The target, a PRC-barrel domain-containing protein from Alphaproteobacteria: MRSVREVTGYYVHAKDGNIGHLEEFVVDTDAWVIRYVAIDTVNWWPGKQVIISPTALTGVSWGKRTVDVDLTRDQVQGVPEYRPGQMVDRAYEASYHDYYGYPYYWK

The starting binder, a nanobody (VHH) of 117 residues, numbered sequentially along its chain: QVQLVESGGGLVQSGDSLRLSCTASGRISSTYDMGWYRQAPGKRRELVADILLFGLIVYADSVKGRFTISRDNTKDTVYLQMNSLKPEDTAVYYCNARNSLTGESYWGKGTQVTVSS

The site was largely nonpolar and built mostly from strands. The binder's CDR2 lay across it, with F54 among target Y10, L22, F25, I34, V37, L57 and V67, flanked by binder L52 and L56. Nearby, target W32 met binder L47 and V58, target W62 met CDR1, and target V33 and P54 met CDR3. All structures and effects described here came from prediction, and real binding may differ. Each mutant was compared with its parent, the best design up to that point.

When S30I and L101I were introduced into the starting design, predicted binding was essentially unchanged, and neither was kept. Binder residue 30, in CDR1, exchanged target W62 for G59, while isoleucine at 101, in CDR3, met target P54 as leucine had. Binder L52 also lost touch with target V27. Both edge positions appeared to tolerate a branched hydrocarbon.

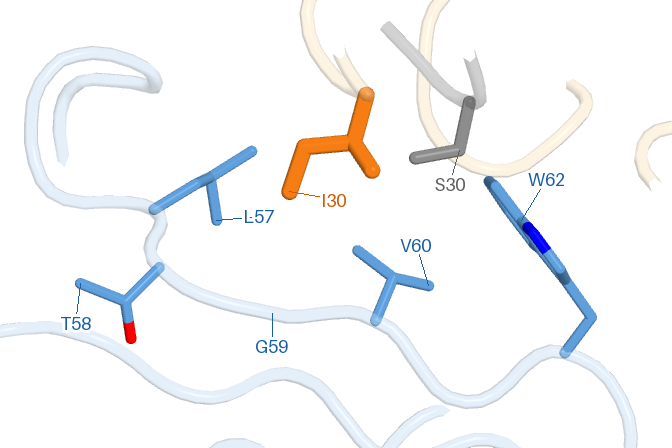
S30I near target G59 and W62, with the old side chain in gray, the new one in orange and target residues in blue. These views use one predicted model apiece and draw its polar contacts as dashes; the text goes by what most predictions agree on, which may be fewer bonds.

The L52V mutant fell far below the parent in predicted binding. In CDR2, the leucine had rested against target V27 and I34; with valine, the complex could not be modelled reliably. Valine is shorter and branches closer to the backbone, so it probably could not reach across this nonpolar pair.

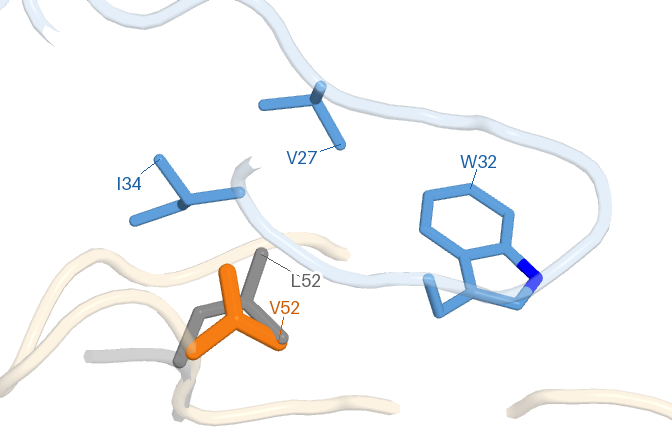
L52V laid onto the parent's pose, with target V27, W32 and I34.

Checked in silico, S30A made no real difference and was set aside. Alanine lay against target W62 just as serine had, which suggested that the binder's hydroxyl contributed little there.

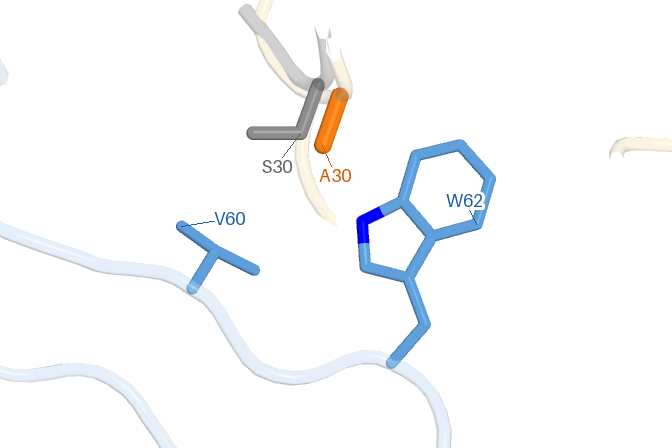
S30A beside target V60 and W62.

In terms of predicted binding, S30R with D33N was an improvement, and this mutant became the parent. Arginine preserved the contact with target W62. Binder D33 had only grazed target W32 and V33, whereas asparagine formed a hydrogen bond to the W32 backbone. An amide can donate such a bond, as a carboxylate cannot, and is less costly to bury. Binder R98 also gained contact with target W32, while binder F54 lost target L57. The new bond was a plausible source of the gain, but neither substitution was tested alone.

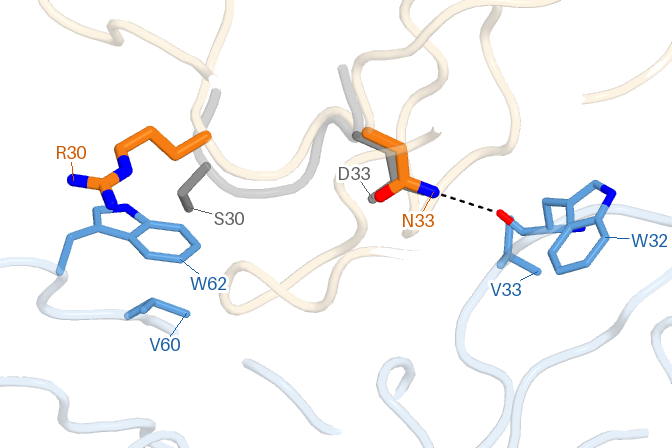
S30R and D33N with target W32, V33, V60 and W62.

When F54Y was introduced, predicted binding was greatly weakened. The binder's phenylalanine had sat in a pocket lined by target Y10, L22, F25 and V67, and the mutant had no dependable placement. Tyrosine adds only a hydroxyl, so the pocket presumably lacked either room for it or a partner to replace the water it would shed.

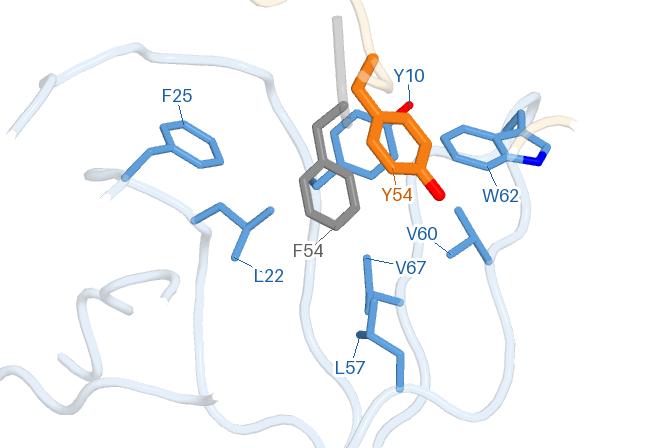
F54Y laid onto the parent's pose, among target Y10, L22, F25, W62 and V67.

The mutant carrying T31H, L52F and R98W greatly underperformed the parent in modelled binding, and its position on the target was uncertain. Binder T31 had only brushed target W62, but L52 had covered target V27 and I34, and R98, in CDR3, had hydrogen-bonded to the backbone of target A31 and W32. Rings could have crowded either of the latter sites, and tryptophan would hardly reproduce arginine's bonds. The blame could not be apportioned.

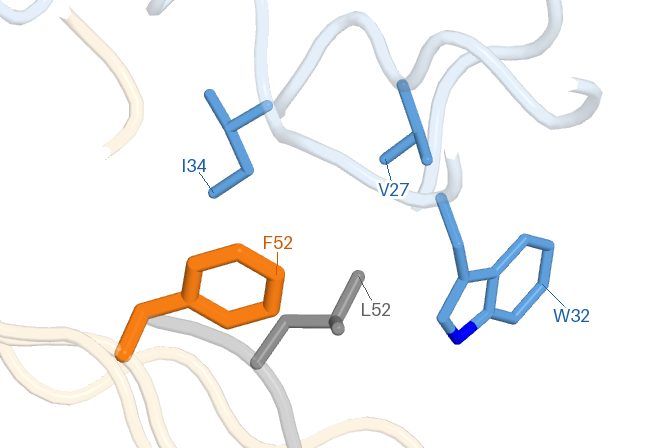
L52F with target V27, W32 and I34.

Evaluated in silico, T31A with L52Y looked like a severe downgrade, again without a credible bound arrangement. Since binder T31 made so little contact, suspicion fell on the bulky, partly polar tyrosine facing target V27 and I34. Together with the valine and phenylalanine mutants, this hinted that position 52 needed the particular size and shape of leucine.

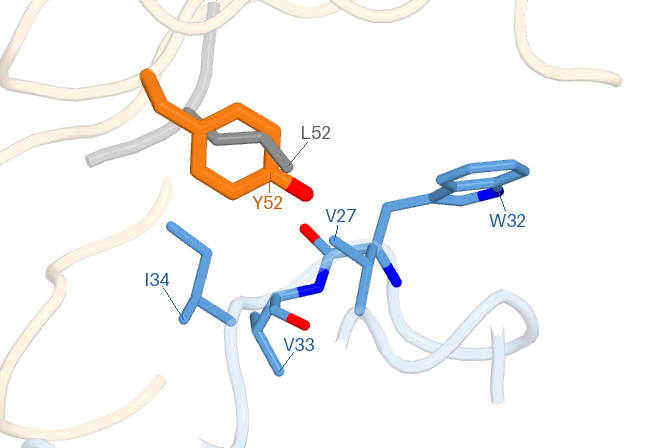
L52Y laid onto the parent's pose, with target V27, W32, V33 and I34.

For predicted binding, R30S with T31I was neither a gain nor a loss, and the parent was retained. Serine gave up target W62 for a faint contact with V60, isoleucine traded threonine's faint contact with target W62 for one with L57, and binder F54 picked up target I34. The arginine at 30 thus seemed dispensable, though the isoleucine might have compensated for its removal.

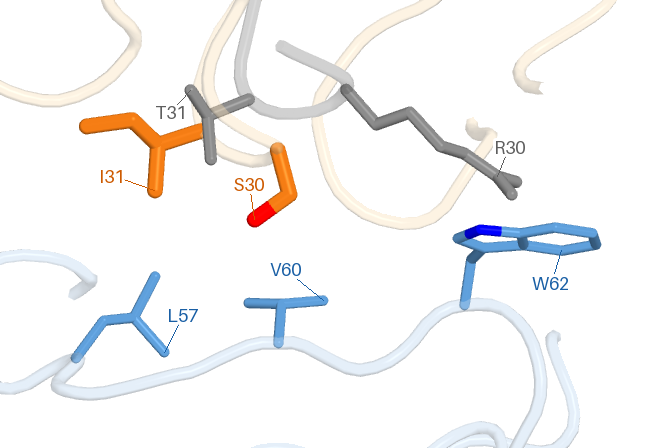
R30S and T31I near target L57, V60 and W62.

When F54K and R98A were introduced together, predicted binding dropped steeply and no convincing complex emerged. Lysine offered a charge to the pocket around target L22, F25 and V67 in place of a nonpolar ring, while alanine could not supply arginine's hydrogen bonds to target A31 and W32. Either change might have been enough.

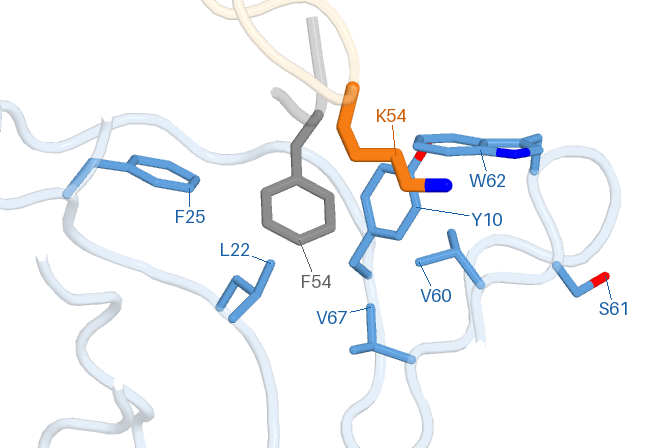
F54K laid onto the parent's pose, among target Y10, L22, F25, W62 and V67.

The L56M mutant trailed the parent by a wide margin in predicted binding. In CDR2, leucine had lain against target E6, F25 and I34. Methionine kept F25 and reached V4 but lost E6 and I34, while binder R98 gained target V33. A flexible, unbranched chain probably filled this spot less snugly than a forked one, so hydrophobicity alone did not seem sufficient.

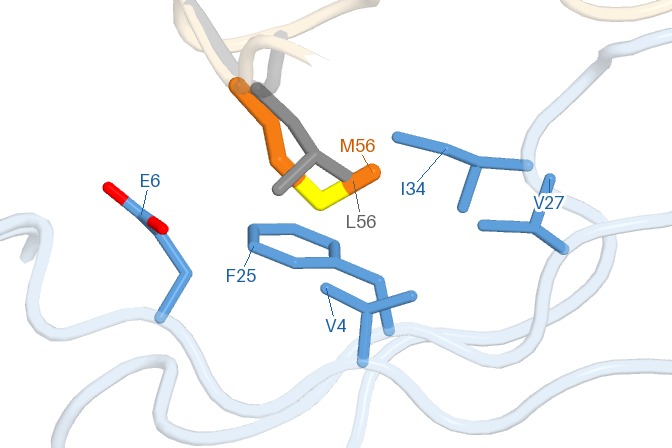
L56M with target V4, E6, F25, V27 and I34.

On computation, F54D looked like a drastic downgrade, with no trustworthy fit to the target. Aspartate would leave much of the space among target Y10, L22, F25 and V67 empty while burying a charge. Every replacement tried at binder position 54 had added polarity, and all were consistent with a pocket suited to a plain hydrocarbon ring.

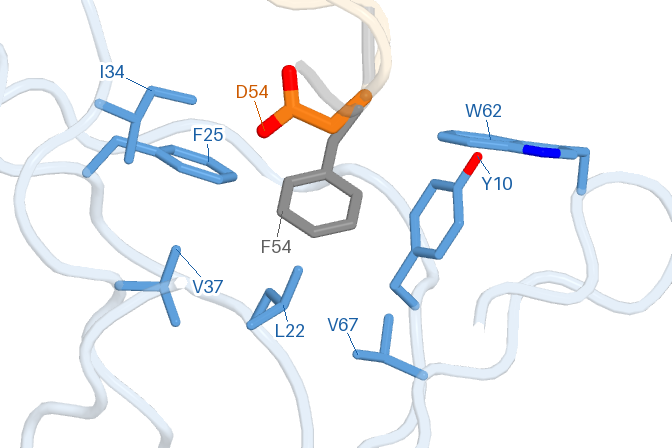
F54D laid onto the parent's pose, among target Y10, L22, F25, I34, V37 and V67.

In terms of expected binding, L53W was a long step backward, and the mutant could not be placed with confidence. This CDR2 leucine had made only glancing contact with target I34, L57 and W62, so lost contacts did not explain the result. The indole may have been too large to fit there while the adjacent binder F54 stayed seated.

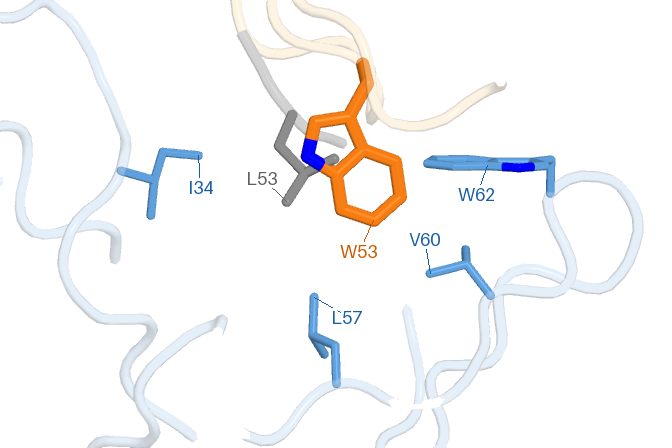
L53W laid onto the parent's pose, with target I34, L57, V60 and W62.

When L56P was introduced, predicted binding was sharply weakened and the binding mode became uncertain. Proline lacks leucine's reach toward target E6, F25 and I34. It also constrains the backbone and removes an amide hydrogen, which may have distorted CDR2.

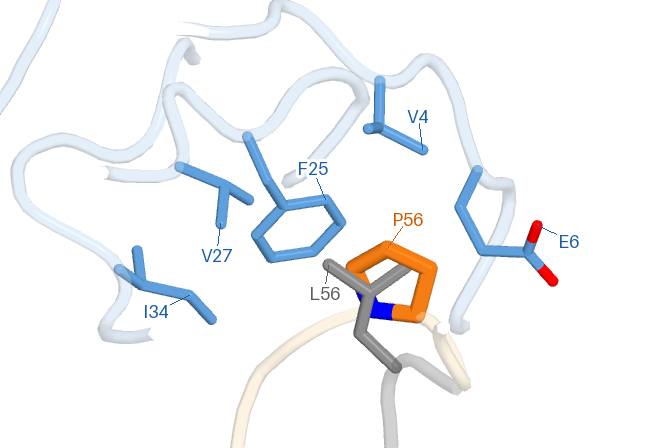
L56P laid onto the parent's pose, with target V4, E6, F25, V27 and I34.

The R98K mutant outperformed the parent in predicted binding and took its place. Arginine had hydrogen-bonded to the backbone of target A31 and W32 and leaned on W32. Lysine kept only the bond to A31 and lay against target V33, while binder T31 settled more firmly against target W62. The slimmer side chain may have delivered its charge to the backbone with less crowding, so that fewer hydrogen bonds went with a better overall fit.

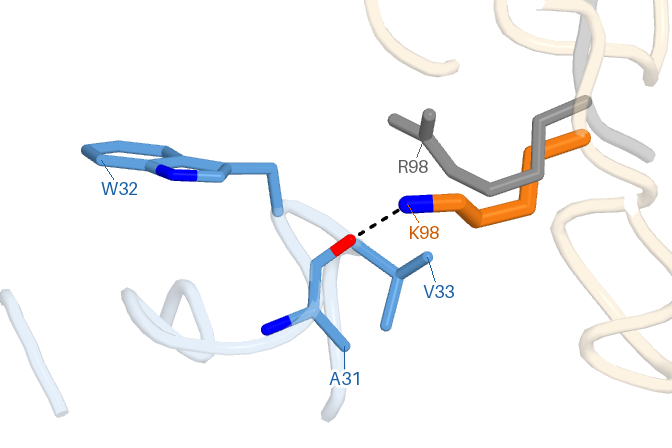
R98K with target A31, W32 and V33.

Checked in silico, the combination of R30S, T31V and S105D looked like a downgrade. Serine still touched target W62, but valine lost threonine's contact with that ring, and binder position 105, in CDR3, had no lasting contact before or after. The loss at position 31 might have mattered, although the other substitutions could not be excluded.

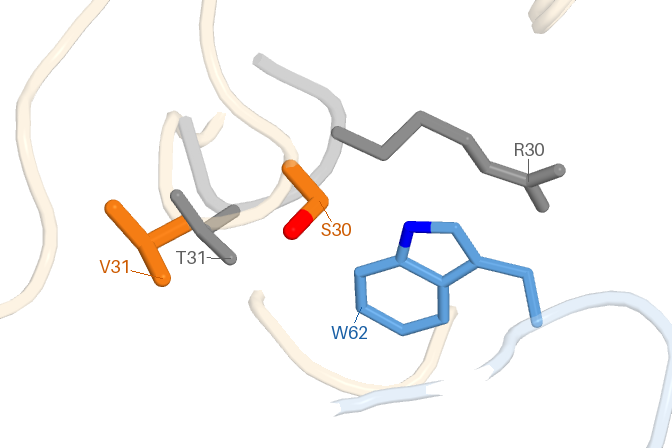
R30S and T31V near target W62.

In modelled binding, T31L was neither better nor worse than the parent and was not adopted. Leucine lay against target W62 as threonine had, and binder K98 lost its contact with target V33. Extra hydrocarbon beside the tryptophan apparently brought no net benefit by itself.

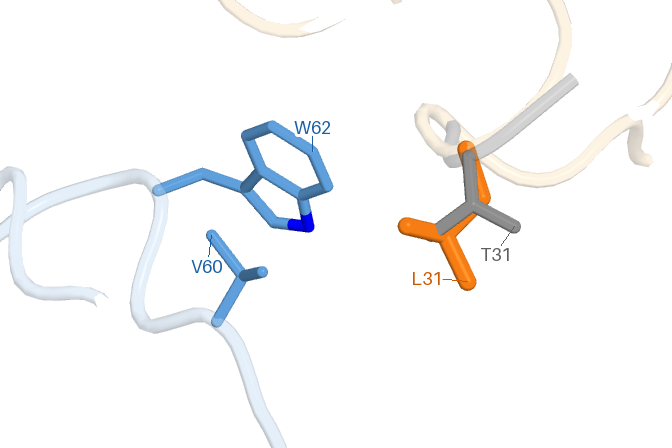
T31L beside target V60 and W62.

When L56T, S100R and L101H were introduced together, predicted binding fell heavily and no reliable complex was found. Threonine put a short, polar group where leucine had covered target E6, F25 and I34. In CDR3, a large arginine replaced a serine that had skimmed target I34, and histidine replaced the leucine against target P54. Earlier results made position 56 a likely culprit, without clearing the other two.

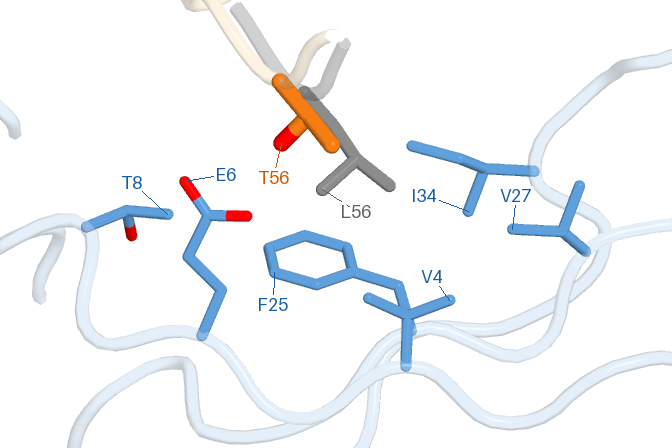
L56T laid onto the parent's pose, with target V4, E6, T8, F25, V27 and I34.

The mutant combining S29D, T31L and G103L surpassed the parent in predicted binding and was kept. Binder position 29, in CDR1, had no persistent contact as either serine or aspartate, and L31 again met target W62. In CDR3, G103 had made no stable contact, but leucine reached target V33, which binder K98 no longer touched. Because T31L alone had been neutral, this new nonpolar contact was the likeliest explanation, though an indirect effect of S29D or cooperation among the substitutions remained possible.

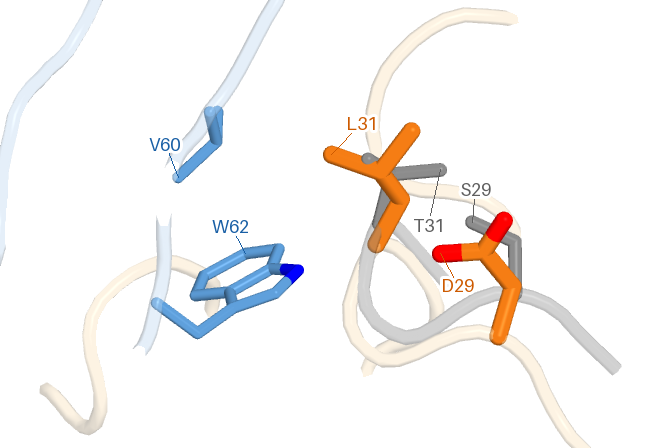
T31L and S29D, with target V60 and W62.

That mutant was the best design overall. It carried S29D, S30R, T31L, D33N, R98K and G103L, had a confidently modelled interface, and was predicted to bind far better than the starting nanobody.

Its sequence was: QVQLVESGGGLVQSGDSLRLSCTASGRIDRLYNMGWYRQAPGKRRELVADILLFGLIVYADSVKGRFTISRDNTKDTVYLQMNSLKPEDTAVYYCNAKNSLTLESYWGKGTQVTVSS

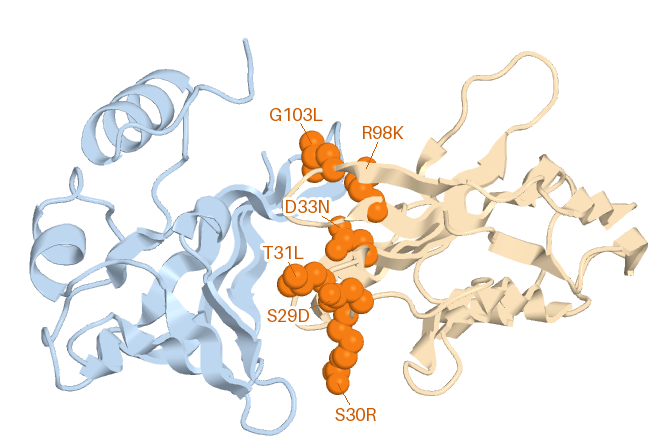
The final complex, with the target in pale blue, the binder in pale orange and the side chains that differ from the start as orange spheres.

The predictions favored a closely fitted, nonpolar CDR2: binder F54 in the pocket of target Y10, L22, F25 and V67, L52 over target V27 and I34, and L56 against target V4, E6, F25 and I34. Around this core, binder Y37, L47 and V58 met target W32, and binder L101 met target P54. The preferred designs offered hydrogen-bond donors to the target backbone, with N33 bonding to target W32 and K98, preferred to arginine, bonding to target A31. A leucine at binder position 103 probably helped by covering target V33, while binder positions 30 and 31, beside target W62, accepted varied side chains. The predictions argued against polarity or charge at binder position 54, a bulky ring at 53, and the departures from leucine tried at 52 and 56, even seemingly conservative ones.